# Fitting a minibinder to a bacterial four-helix bundle

The site on this bacterial four-helix bundle protein mixes exposed aromatic and aliphatic side chains with charged ones. A binder has to cover the greasy surface without stranding those charges away from water or a partner. All structures and binding effects here are computed estimates that only experiments could confirm.

Target sequence: MPHAFDKLEVWKRSFNLTLRIYLEFEKYPIYALREQILRSSLSIPSNIAEGAERSSNKDFIRFLHIAKGSSAELRTQLMLVEKLNNHSSKTVTEMIKELNEISSMLHGLIERLKQQL

Starting binder: SKEEAVDKFRLFLELLRRVSGGRDVTDEVIDAAAEQFIRAVGGDEDAIDNLPFLRDPRNQRILRMFFRGILKEYLEARDDDDD

The 83-residue binder docks through helices 1 and 4. Each design edits the incumbent, meaning the best binder so far, and edits carry forward only when that design takes its place.

## Design 1: Arg18Lys

Binder Arg18, on helix 1, forms a salt bridge with target Glu35, hydrogen-bonds to the Glu26 backbone and rests against Leu38, near the like-charged Arg34. With lysine, predicted affinity is much lower, and no reliable complex emerges. Since the charge is unchanged, arginine's reach and broad hydrogen-bonding group probably matter.

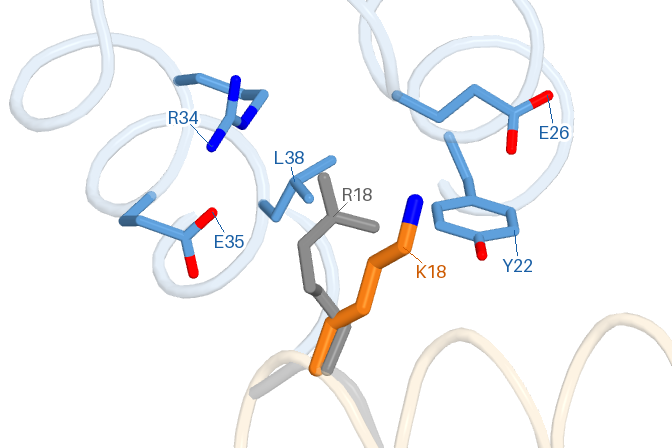
Arg18Lys is overlaid on the incumbent's pose, with the old side chain gray, the new one orange and target residues, including Glu26 and Glu35, blue. In every panel, a dashed line is a polar contact in that particular model; the text follows the consensus of the predictions, so the two can differ.

## Design 2: Leu15Phe

Leu15 on binder helix 1 nestles among target Tyr22, Leu38 and Leu42. Phenylalanine brings a large predicted loss. The binder's placement becomes uncertain, suggesting that a rigid ring fits this space poorly despite being hydrophobic.

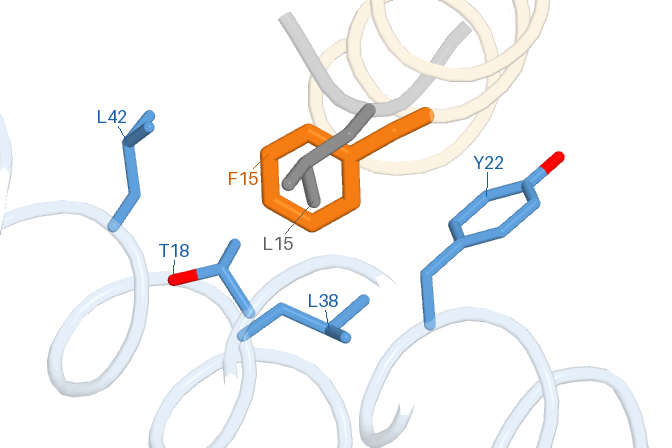
Leu15Phe appears with target Thr18, Tyr22, Leu38 and Leu42.

## Design 3: Leu11Arg + Met65Leu + Tyr74Phe

On helix 1, binder Leu11 covers target Leu19, Tyr22 and Leu23. On helix 4, Met65 meets target Phe5, Ala49 and Glu50, while binder Tyr74 has no lasting partner. The combination is predicted to bind far worse and lacks a dependable pose. Putting a charge on the nonpolar patch is a plausible cause, though no edit is isolated.

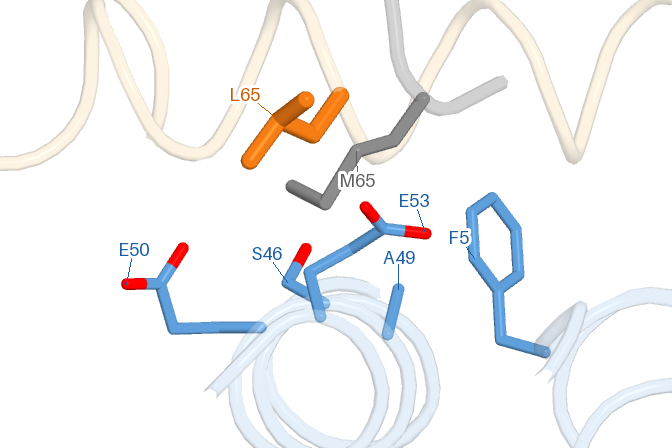
Met65Leu is shown beside target Phe5, Ala49 and Glu50.

## Design 4: Glu73Ser

Glu73 on binder helix 4 only grazes target Asn16. Serine is predicted to diminish binding sharply. It finds no regular partner, and elsewhere binder Leu11 loses target Leu19 while binder Arg18 loses its backbone hydrogen bond. The local contacts do not explain so large an effect.

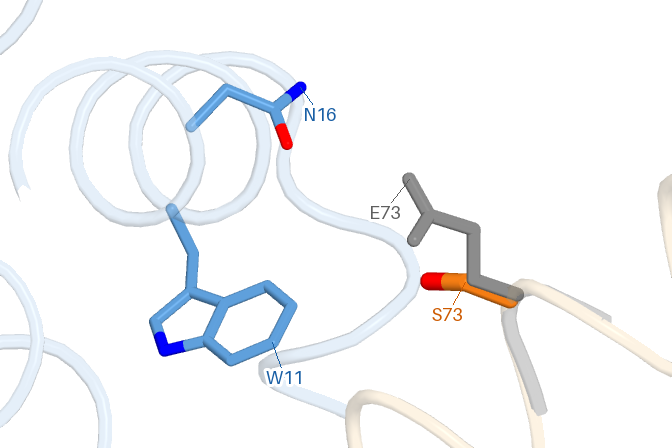
Glu73Ser is drawn with target Trp11 and Asn16.

## Design 5: Leu15Glu + Met65Val + Ile70Tyr

Binder Leu15 sits in the target's Tyr22, Leu38 and Leu42 cluster, while binder Met65 and Ile70 touch target Phe5 and Phe15, respectively. The predicted loss is large, leaving no convincing docking arrangement. Burying a carboxylate at position 15 is probably costly, although either helix 4 edit could contribute.

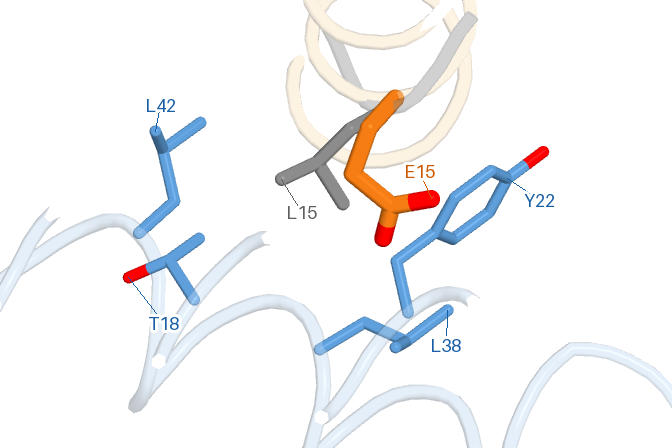
Leu15Glu is overlaid on the incumbent's pose near target Tyr22, Leu38 and Leu42.

## Design 6: Ile62Asn + Met65Ile + Arg68Leu

Along binder helix 4, Ile62 touches target Ser46, Met65 spans target Phe5, Ala49 and Glu50, and Arg68 pairs with target Glu53. Predicted affinity is far lower. Asn62 hydrogen-bonds to target Ser46, but Ile65 loses target Glu50 and Leu68 merely brushes target Phe5. The new hydrogen bond apparently cannot repay the lost packing and salt bridge.

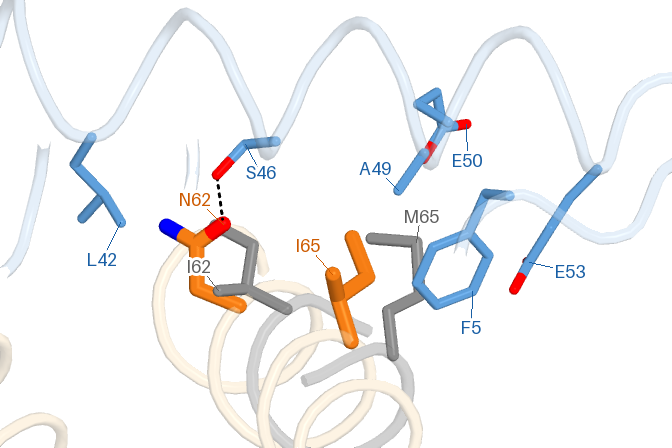
Ile62Asn + Met65Ile appears with target Phe5, Ser46, Ala49 and Glu50.

## Design 7: Glu14Asp + Arg18Gln + Arg61His

Binder Glu14 leans on target Tyr22, while binder Arg18 and Arg61 form salt bridges with target Glu35 and Glu50, respectively. This set is predicted to be very harmful, and the binding mode is unresolved. Removing positive partners for target acids on both binder helices may be responsible.

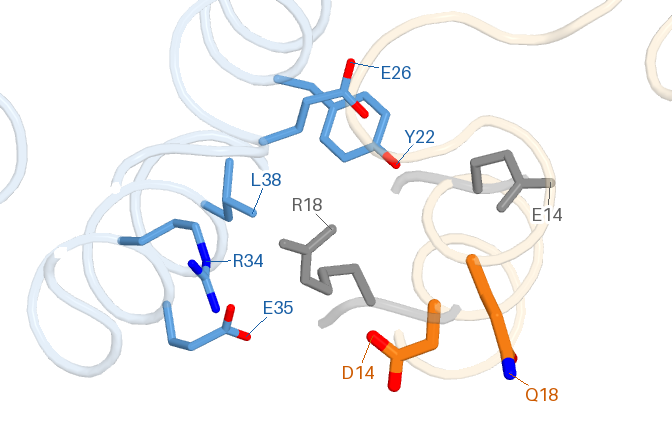
Glu14Asp + Arg18Gln is overlaid on the incumbent's pose near target Tyr22 and Glu35.

## Design 8: Glu73Met

Binder Glu73, with its glancing contact to target Asn16, becomes methionine. Predicted affinity is higher, and this design becomes the incumbent. Met73 lies against target Trp11, Lys12 and Phe15, and binder Met65 also reaches target Glu53. A long, flexible, nonpolar side chain likely exploits a surface that glutamate suits poorly and serine cannot reach.

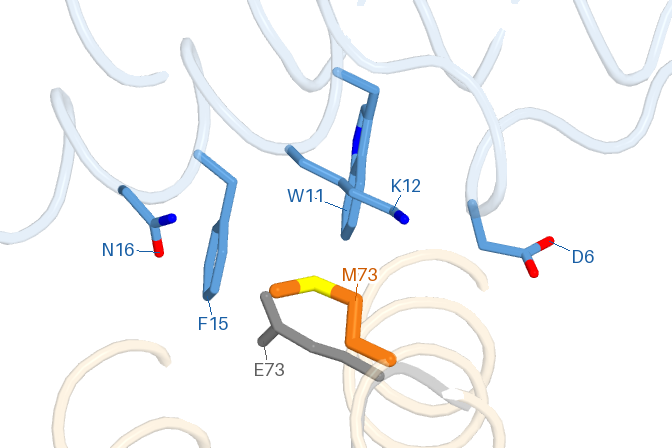
Glu73Met is shown with target Trp11, Lys12, Phe15 and Asn16.

## Design 9: Leu11Phe + Leu15Asn

Binder Leu11 contacts target Leu19, Tyr22 and Leu23, and binder Leu15 now touches target Thr18 alongside its usual cluster. The pair of edits gives a large predicted loss, with no well-defined complex. Asparagine probably leaves polar atoms unsatisfied among nonpolar neighbors, and the ring may add crowding.

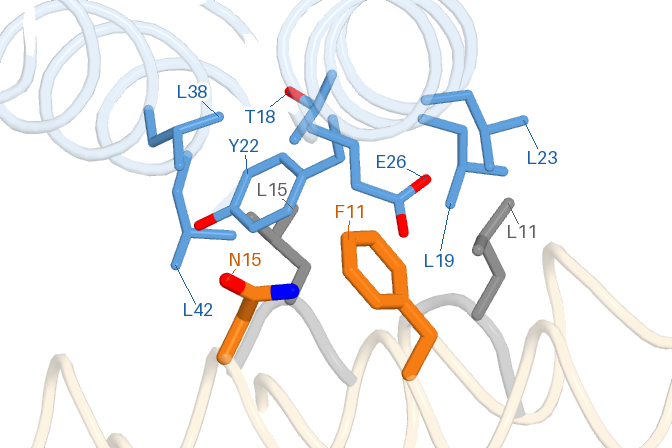
Leu11Phe + Leu15Asn appears among target Leu19, Tyr22, Leu23 and Leu42.

## Design 10: Lys8Pro

Lys8 on binder helix 1 lies along target Leu19. Proline is predicted to diminish binding greatly, and the docking becomes unreliable. Proline lacks the amide hydrogen needed within a helix, so backbone distortion is a likely cause.

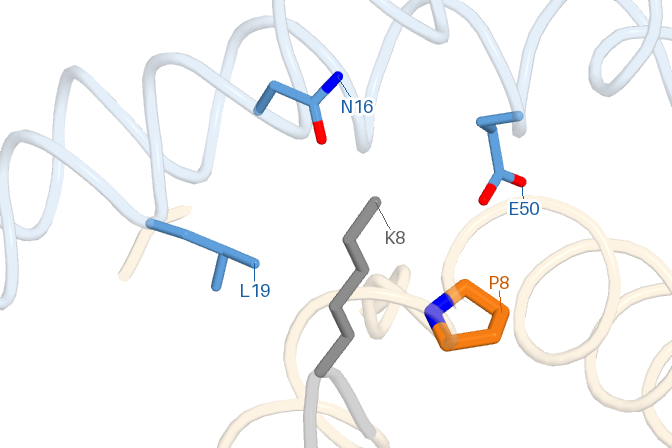
Lys8Pro is overlaid on the incumbent's pose with target Asn16 and Leu19.

## Design 11: Met65Arg

In the incumbent, Met65 contacts target Ala49, Glu50 and Glu53. The arginine version is predicted to bind much worse and has no trustworthy pose. Despite the nearby acids, this position seems to need nonpolar packing against the alanine and the glutamates' carbon chains.

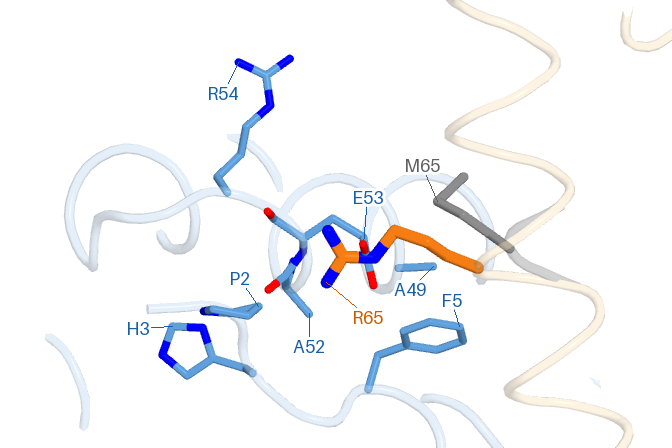
Met65Arg is overlaid on the incumbent's pose near target Phe5, Ala49 and Glu53.

## Design 12: Val19Ile + Glu76Val

Binder Val19 on helix 1 touches target Leu38 and Leu42, and Glu76 on helix 4 pairs with target Lys12. Predicted affinity is much lower. Ile19 keeps target Leu42 but trades Leu38 for packing and a backbone hydrogen bond with Arg39. The salt bridge disappears, and binder Met65 loses target Glu53. Either the missing charge pair or the shifted packing could account for this.

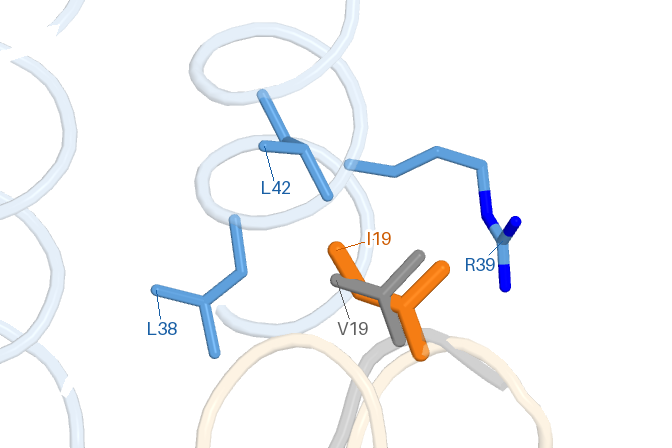
Val19Ile is drawn with target Leu38, Arg39 and Leu42.

## Design 13: Val19Ala + Gly69Tyr + Ile70Ala

Binder Val19 meets target Leu38 and Leu42. On helix 4, Gly69 skims target Phe5, Asp6 and Trp11, and Ile70 covers target Phe15. A large predicted loss follows, without a settled binding mode. The alanines probably remove useful packing, while tyrosine may collide where glycine allows close approach.

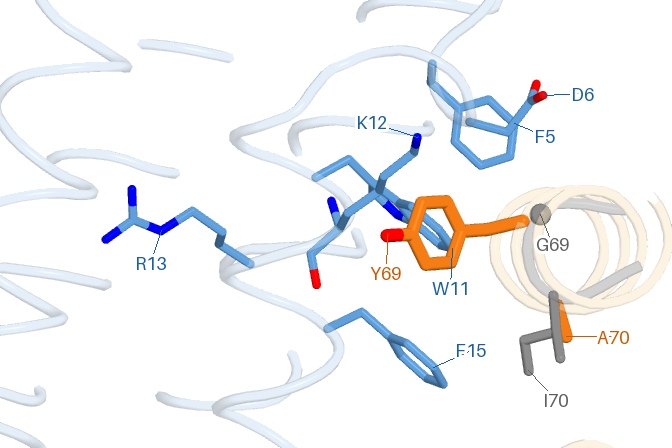
Gly69Tyr + Ile70Ala is overlaid on the incumbent's pose near target Phe5, Trp11 and Phe15.

## Design 14: Leu15Phe

This edit recurs with Met73 present, replacing the leucine that touches target Thr18, Tyr22, Leu38 and Leu42. It is again predicted to be very harmful. The pose is again uncertain, so better packing on helix 4 apparently cannot offset a poor fit on helix 1.

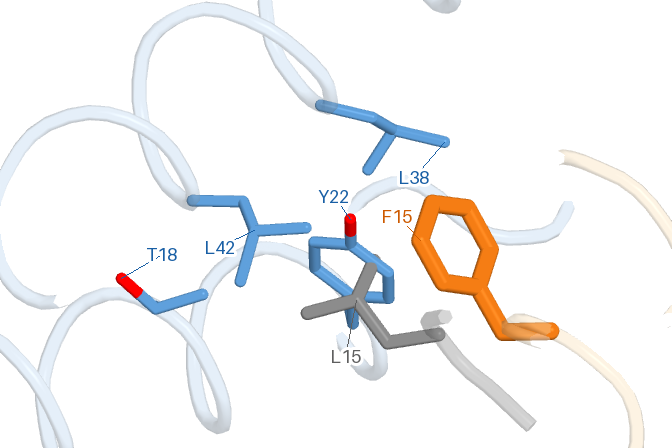
Leu15Phe is shown amid target Thr18, Tyr22, Leu38 and Leu42.

## Design 15: Ser20Glu + Ile62Leu

Ser20 on binder helix 1 has no persistent target contact, and binder Ile62 now only brushes target Ser46. The edits are predicted to boost binding, and both join Met73 in the new incumbent. Leu62 settles against target Ser46, Glu20 stays unengaged, and binder Leu11 loses target Leu19. Leucine's shape or greater helix preference may help, but an indirect contribution from Glu20 remains possible.

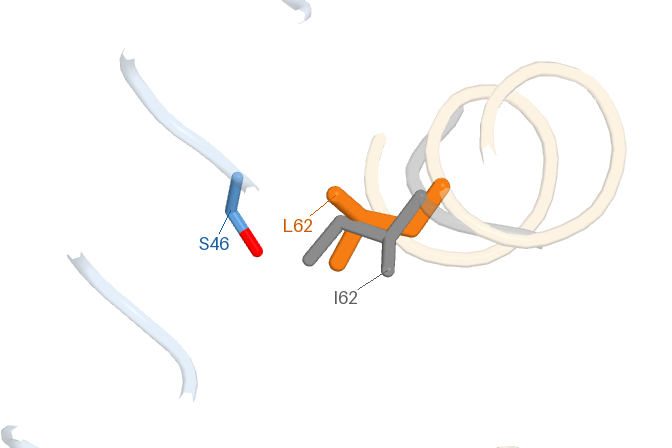
Ile62Leu appears beside target Ser46.

## Design 16: Leu15Tyr + Arg18Asn + Lys72Trp

Binder Leu15 occupies its hydrophobic cluster, Arg18 bonds to target Glu26 and Glu35, and Lys72 on helix 4 touches target Leu8. Predicted affinity is far lower, with no credible docking. Another ring at 15 and a lost salt bridge at 18 are both plausible causes, leaving tryptophan's effect unknown.

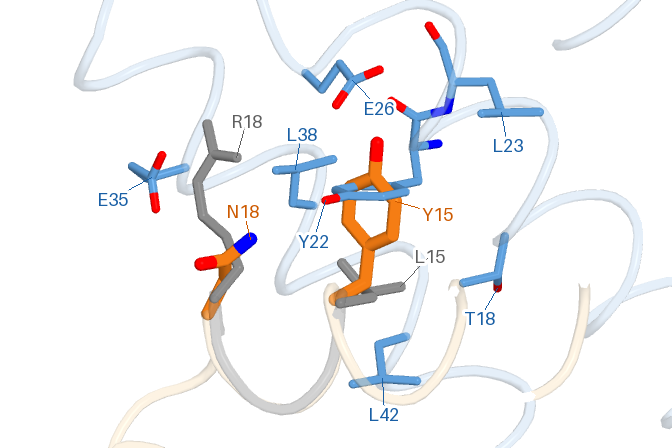
Leu15Tyr + Arg18Asn is overlaid on the incumbent's pose near target Tyr22, Glu35 and Leu38.

## Design 17: Glu14Leu + Phe53Lys + Met65Leu

Binder Glu14 rests on target Tyr22, binder Phe53 sits in a loop without a regular target partner, and Met65 contacts target Ala49, Glu50 and Glu53. The result is a predicted gain, making this the incumbent.

Leu14 keeps target Tyr22, Leu65 adds target Phe5, and binder Leu62 gains target Glu50. The leucines plausibly improve nonpolar coverage, though credit cannot be divided among the edits. Met65Leu also appears in design 3, so that predicted loss may stem from its companions or the different background.

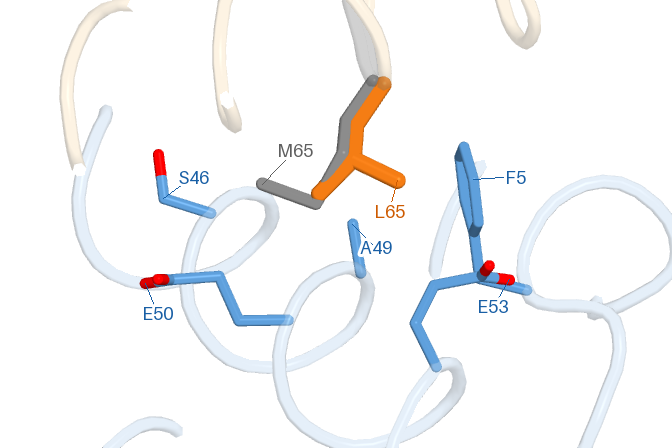
Met65Leu is drawn with target Phe5, Ala49, Glu50 and Glu53.

## Design 18: Arg18Tyr + Arg68Lys + Ile70Val

Binder Arg18 pairs with target Glu35 and touches Leu38, Arg68 bridges target Asp6 and Glu53 while touching Phe5, and Ile70 meets target Phe15. This design is predicted to bind worse.

Tyr18 hydrogen-bonds to target Arg34 and Glu35 and retains Leu38, Val70 keeps target Phe15, and Lys68 holds only target Glu53. The target's Phe5, Asp6 and Lys12 lose binder Leu65, Lys72 and Glu76, respectively, though Lys72 gains target Leu8. The thinner salt-bridge network probably outweighs the new hydrogen bonds.

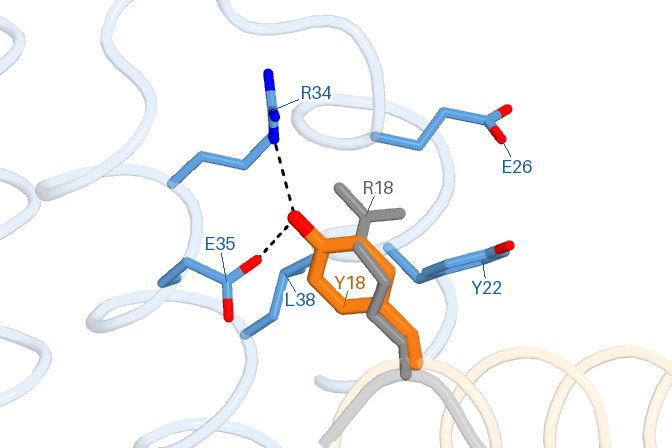
Arg18Tyr appears with target Arg34, Glu35 and Leu38.

## The resulting binder

The overall best is design 17, carrying Glu14Leu + Ser20Glu + Phe53Lys + Ile62Leu + Met65Leu + Glu73Met. Its predicted affinity is much higher than the starting binder's, and its interface is modelled with confidence.

Final sequence: SKEEAVDKFRLFLLLLRRVEGGRDVTDEVIDAAAEQFIRAVGGDEDAIDNLPKLRDPRNQRLLRLFFRGILKMYLEARDDDDD

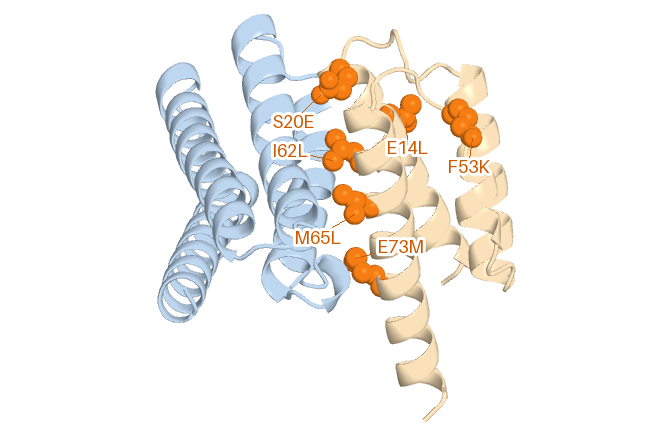
The whole complex shows the target in pale blue and the binder in pale orange, with side chains changed from the start as orange spheres.

## What this target wants

The predictions favor a closely fitted hydrophobic center. On binder helix 1, that means leucines at 11, 14 and 15 around target Tyr22, with Val19 against target Leu42. Binder Phe12, Phe66 and Ile70 surround target Phe15, although the phenylalanines are never varied. On helix 4, a long nonpolar side chain at 73, methionine, is the only predicted gain traced to a single edit. Leucines at 62 and 65, like the one at 14, are supported only in combinations.

Around that center, the predictions favor complementary charges: binder Arg18 with target Glu35, Arg58 and Arg61 with target Glu50, Arg68 with target Asp6 and Glu53, and Glu76 with target Lys12. The evidence is most direct at 18, where even lysine is a poor substitute.

They disfavor phenylalanine at binder position 15, proline at 8, arginine at 65 and serine at 73. Combined edits also caution against polar residues at 15, bulk at 69 and giving up the flanking salt bridges.